The surface this antibody Fv covers has two parts: a helical face rich in arginine, and a neighbouring patch of strand and loop lined with small residues. It belongs to an archaeal HTH arsR-type domain-containing protein.

Target: MEELNLLERHLKILKLLEREGSMGIMRISQITEIPPHRVRYSLRVLETEGMITATPEGAKIIGNLNEFYKNLKEKIEETSVRLEEIKKLLDSSK

Starting Fv: VH: EVQLVQSGAEVKKPGASVKVSCKASGYTSTEYFIYWVRQAPGQGLEWIGEIPFGNGNTNFNEKFKSRATLTVDTSTSTAYLELSSLRSEDTAVYYCAREDEEYYWGQGTLVTVSS VL: DIQMTQSPSSLSASVGDRVTITCKASQNIWDDLAWFQQKPGKAPKGLIYSASSLQSGVPSRFSGSGSGTDFTLTISSLQPEDFATYYCQQEFGAKRTFGQGTKVEIK

Every structure and outcome here comes from prediction, and nothing has been measured. Numbering runs sequentially along each chain rather than following an antibody scheme.

## Design 1

What happens when light-chain W30F puts a smaller aromatic ring in CDR-L1?

Result: The design ranks higher and becomes the parent sequence, on which further substitutions are made. Both rings lie against target G24, E57 and G58, so the contacts do not explain the gain.

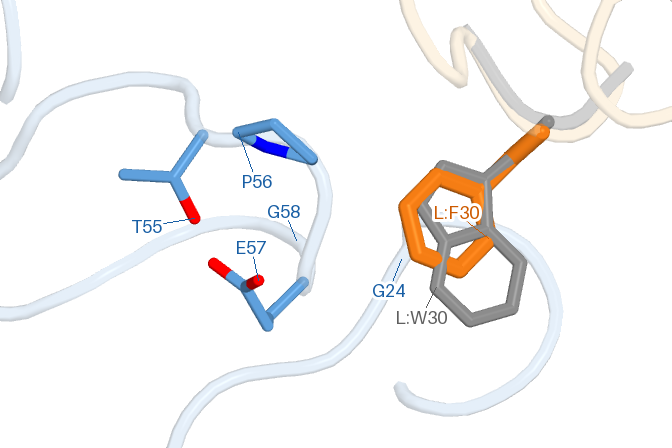
Light-chain W30F beside target G24 and T55 to G58, with the old side chain gray, the new one orange and target residues blue. These views use one predicted model apiece and draw its polar contacts as dashes; a bond that most other predictions lack is treated as absent in the text.

## Design 2

Can leucine stand in for asparagine in the same loop, as light-chain N28L?

Result: Binding is predicted to diminish, and the parent sequence stays. The asparagine touches target P56 and hydrogen-bonds to its backbone. Leucine's side chain cannot make that bond, which may be why the Fv is no longer placed reliably.

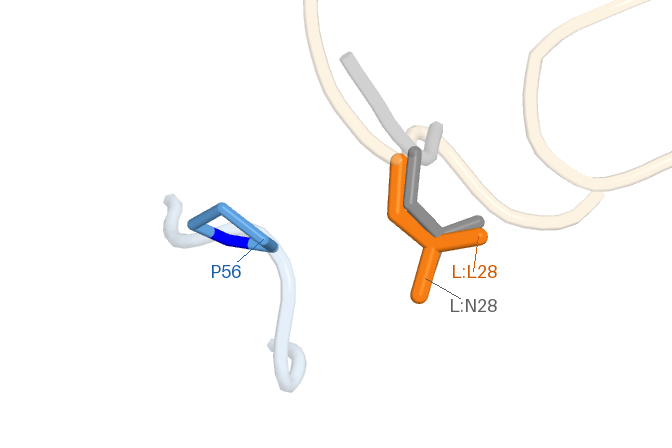
Light-chain N28L beside target P56.

## Design 3

How does heavy-chain E101Y fare alongside light-chain F30L, E91K and F92R?

Result: It ranks far lower and is dropped. In the parent sequence, heavy-chain E101 touches target H37, the two phenylalanines cover the strand and loop patch, and light-chain E91 forms a salt bridge with target R40. New positive charges plausibly suit this arginine-rich surface poorly, but the modelled pose is uncertain and no single substitution can be blamed.

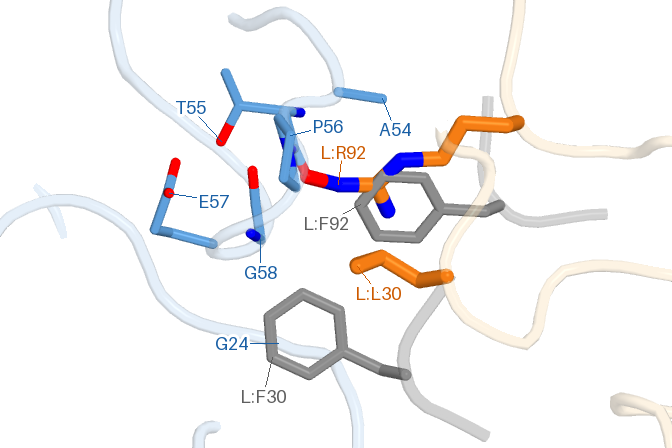
Light-chain F92R and F30L with target G24 and A54 to G58.

## Design 4

What does an extra acid in CDR-H1, heavy-chain F33D, do?

Result: By the model, this design is far less likely to bind, so phenylalanine stays. Its ring rests on target Y41, R44 and V45, whereas the variant finds no dependable pose. A short carboxylate probably cannot replace that broad nonpolar contact, even beside an arginine.

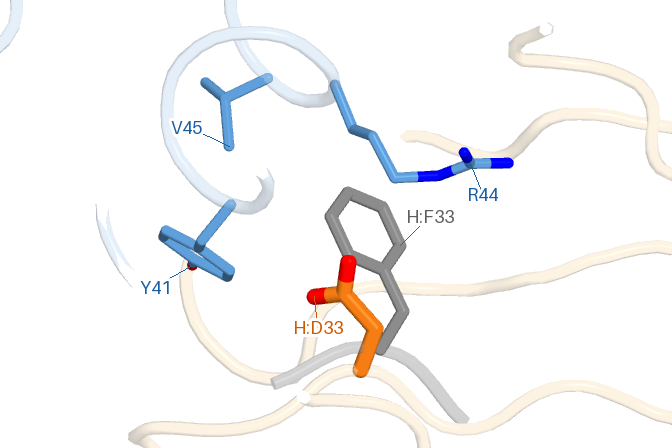
Heavy-chain F33D laid onto the parent sequence's pose, with target Y41, R44 and V45.

## Design 5

Where does heavy-chain E101Y lead when joined by light-chain N28V, F30T and R96W?

Result: The set is predicted to destabilize the complex and is discarded. It removes a positive charge near target R44, but also replaces the side chains that touch target H37, bond to the P56 backbone and cover G24, E57 and G58. Without a trustworthy pose, these effects cannot be separated.

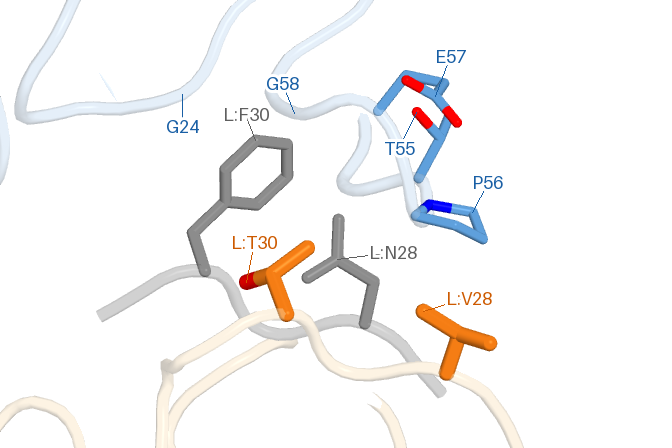
Light-chain F30T and N28V with target G24 and T55 to G58.

## Design 6

Does shortening a CDR-L1 side chain through light-chain Q27T matter?

Result: The ranking is about the same, and the parent sequence is retained. Glutamine leans on target P56, while threonine only grazes it. Light-chain F30 picks up contact with that proline, perhaps compensating, and light-chain F92 loses target G58.

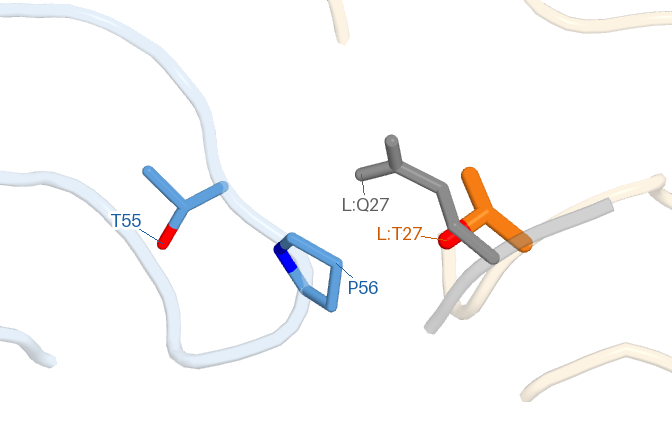
Light-chain Q27T beside target T55 and P56.

## Design 7

What follows from a larger ring in CDR-L3, light-chain F92W?

Result: A large boost in binding is predicted, and this becomes the parent sequence. Phenylalanine contacts target A54, T55 and G58. Tryptophan keeps A54 and G58, reaches G24, I25 and A59, and hydrogen-bonds to the T55 backbone. The indole's wider face and its NH donor probably suit a patch where small residues leave the backbone accessible. Nearby, light-chain F30 gains contact with target P56, and light-chain D32 with target R40.

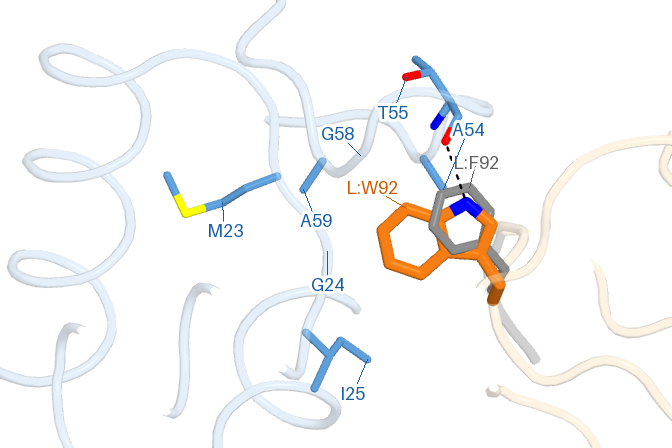
Light-chain F92W among target G24, I25, A54, T55, G58 and A59.

## Design 8

How does the complex respond to heavy-chain P52K in CDR-H2?

Result: The design ranks lower, so proline remains. Proline only brushes target Y41, while lysine settles against V45. Other heavy-chain residues gain contacts with target T48 and R44, but heavy-chain S29 loses its hydrogen bond to target R38, and light-chain D32 and E91 each lose a contact with target R40. These indirect losses may outweigh the gains.

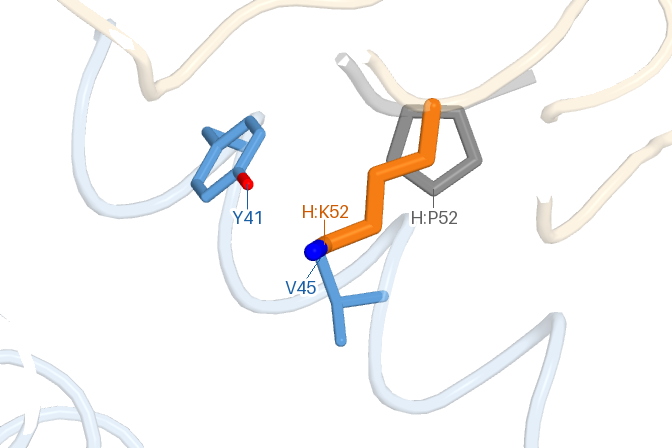
Heavy-chain P52K with target Y41 and V45.

## Design 9

What comes of combining heavy-chain G54L in CDR-H2 with light-chain E91D, G93Y and A94I in CDR-L3?

Result: Together they are predicted to stabilize the complex, and all are carried forward. Light-chain D91 keeps the salt bridge to target R40 and adds a backbone hydrogen bond to R44. Light-chain Y93 trades glycine's backbone bond to target R44 for contact with A54 and T55, and light-chain I94 lies against target R44 as well as E47. Heavy-chain position 54 has no lasting contact either way. Fuller packing by CDR-L3 is a plausible cause, though the credit belongs to the group.

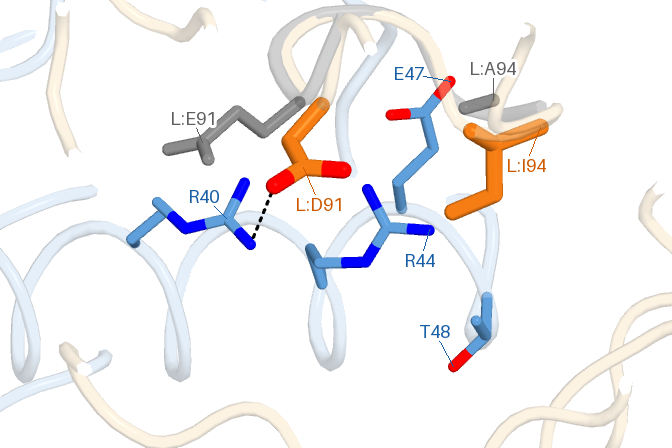
Light-chain E91D and A94I with target R40, R44, E47 and T48.

## Design 10

Is a shorter acid in CDR-H3, heavy-chain E99D, equivalent to the longer one?

Result: The model makes this design less likely to bind, and it is set aside. Glutamate pairs with target R40, but aspartate here holds no steady contact. Heavy-chain E31 also loses its salt bridge to target R9, and heavy-chain S29 its bond to target R38. In this sequence, new contacts with target H37 and Y41 apparently do not offset the losses.

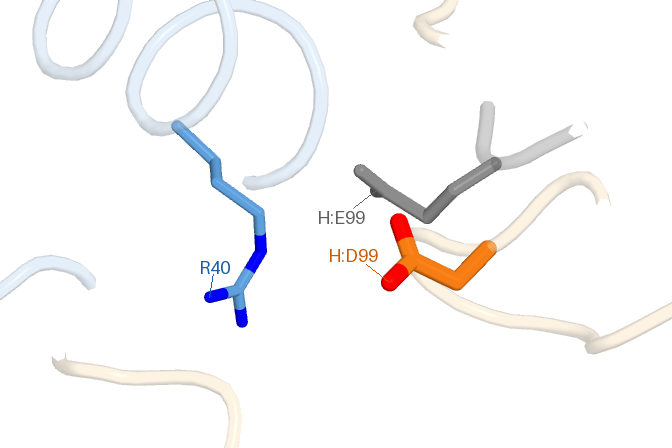
Heavy-chain E99D with target R40.

## Design 11

What about heavy-chain E31L, Y32L and F33D in CDR-H1, plus light-chain F30H?

Result: Predicted binding diminishes sharply, and none is kept. The variant, which has no reliable pose, gives up the acid that bridges target R9 and R38 and the phenylalanines on target Y41 and the loop patch. Heavy-chain F33D ranks far lower even alone, so it may account for much of the drop.

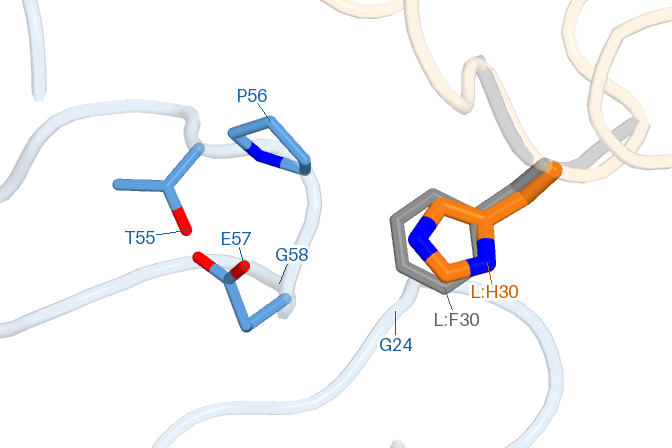
Light-chain F30H laid onto the parent sequence's pose, with target G24 and T55 to G58.

## Design 12

How do heavy-chain Y32F, N55L and E99D fare with light-chain A51T in CDR-L2?

Result: This combination ranks higher and becomes the parent sequence. Heavy-chain D99 now keeps the salt bridge to target R40. That arginine gains a hydrogen bond from heavy-chain Y103 and contact with light-chain D32, while retaining only its salt bridge to light-chain D91. Heavy-chain position 32 still just skims target Y41, and the other two sites make no steady contact. The shorter acid's effect seems to depend on its surroundings, though the contacts do not show which companion matters.

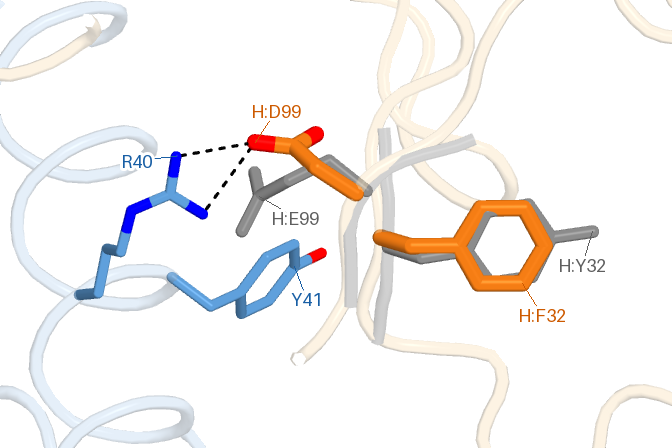
Heavy-chain E99D and Y32F with target R40 and Y41.

## Design 13

Does enlarging a CDR-H1 ring through heavy-chain F33W change anything?

Result: Predicted binding is essentially unchanged, and the parent sequence stands. Tryptophan preserves the contacts with target Y41, R44 and V45 and adds T48. Either aromatic ring appears sufficient here.

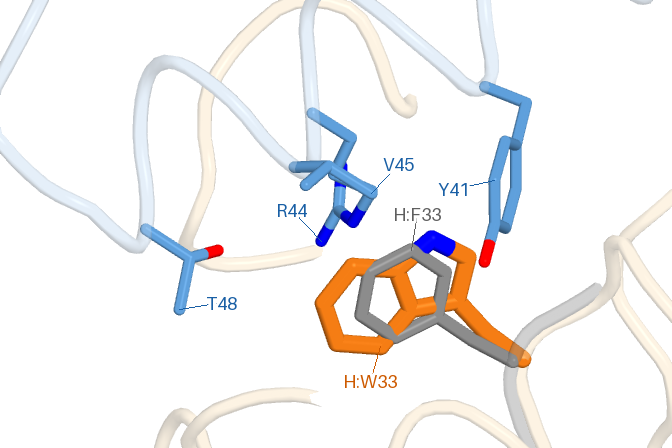
Heavy-chain F33W with target Y41, R44, V45 and T48.

## Design 14

What if heavy-chain E31D and F32Y accompany light-chain D91G and W92Y?

Result: The design ranks far lower and is not adopted. Heavy-chain D31 keeps both salt bridges but loses its other contacts with target R38, and heavy-chain position 32 remains marginal. Light-chain G91 has no charge to pair with target R40. Light-chain Y92 hydrogen-bonds to the target's T55 and G58 backbone but no longer reaches I25, L43 or A59. Lost charge pairing and lost packing may both contribute.

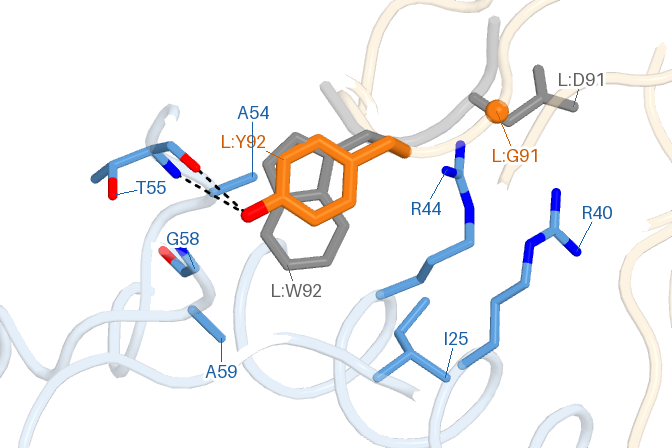
Light-chain W92Y and D91G with target I25, R40, R44, A54, T55, G58 and A59.

## Design 15

What is the effect of heavy-chain E31W and F32I with light-chain Q27V and Y93F?

Result: They are predicted to destabilize the complex greatly, so the parent sequence is kept. The pose shifts, and heavy-chain W31 exchanges the salt bridges to target R9 and R38 for a hydrogen bond to E3 and contacts including L6, L7, F68 and L72. Heavy-chain I32 has no steady partner, and heavy-chain N59 loses target T48, while both light-chain sites keep their neighbours. The new nonpolar contacts seem a poor trade for the original arrangement.

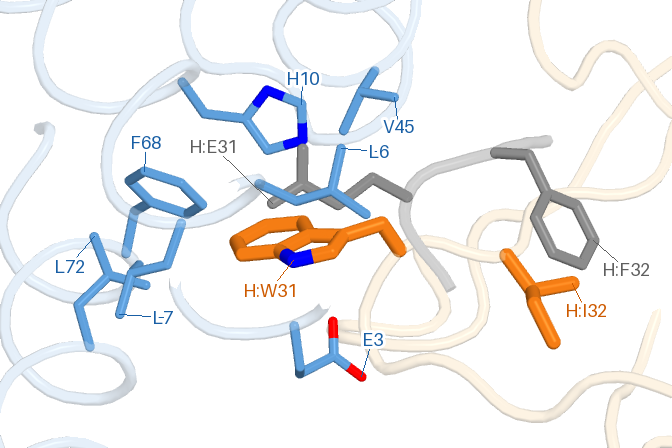
Heavy-chain E31W and F32I, with the old binder laid onto the new pose, beside target E3, L6, L7, H10, V45, F68 and L72.

## What the target wants

Design 12 is the best overall, ranking far higher than the start, with a confidently predicted interface.

Final Fv: VH: EVQLVQSGAEVKKPGASVKVSCKASGYTSTEFFIYWVRQAPGQGLEWIGEIPFLLGNTNFNEKFKSRATLTVDTSTSTAYLELSSLRSEDTAVYYCARDDEEYYWGQGTLVTVSS VL: DIQMTQSPSSLSASVGDRVTITCKASQNIFDDLAWFQQKPGKAPKGLIYSTSSLQSGVPSRFSGSGSGTDFTLTISSLQPEDFATYYCQQDWYIKRTFGQGTKVEIK

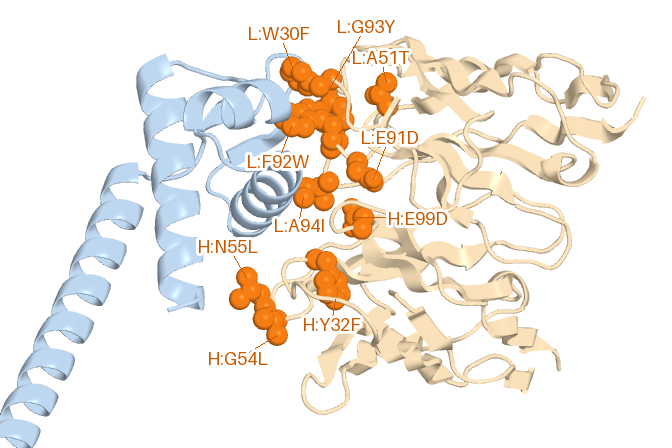
The final complex, with the target pale blue, the binder pale orange and side chains that differ from the start as orange spheres.

On the helical face, the predictions favor acids opposite the target's arginines: heavy-chain E31 for R9 and R38, heavy-chain D100 for R38, heavy-chain E50 for R44, and heavy-chain D99 with light-chain D32 and D91 for R40. Among these charges, they favor an aromatic ring at heavy-chain position 33, lying on target Y41, R44 and V45.

On the strand and loop patch, they favor rings and hydrogen bonds to the backbone. Light-chain W92 brings the clearest single gain, supported by light-chain F30 and N28. Light-chain Y93 and I94 extend the packing, although they are favored only as part of a group.

The predictions argue against aspartate at heavy-chain position 33, lysine at heavy-chain position 52, leucine at light-chain position 28, and combinations that remove or reverse the acids facing the arginines. Even an exchange as modest as heavy-chain E99D needs judging within the sequence that carries it.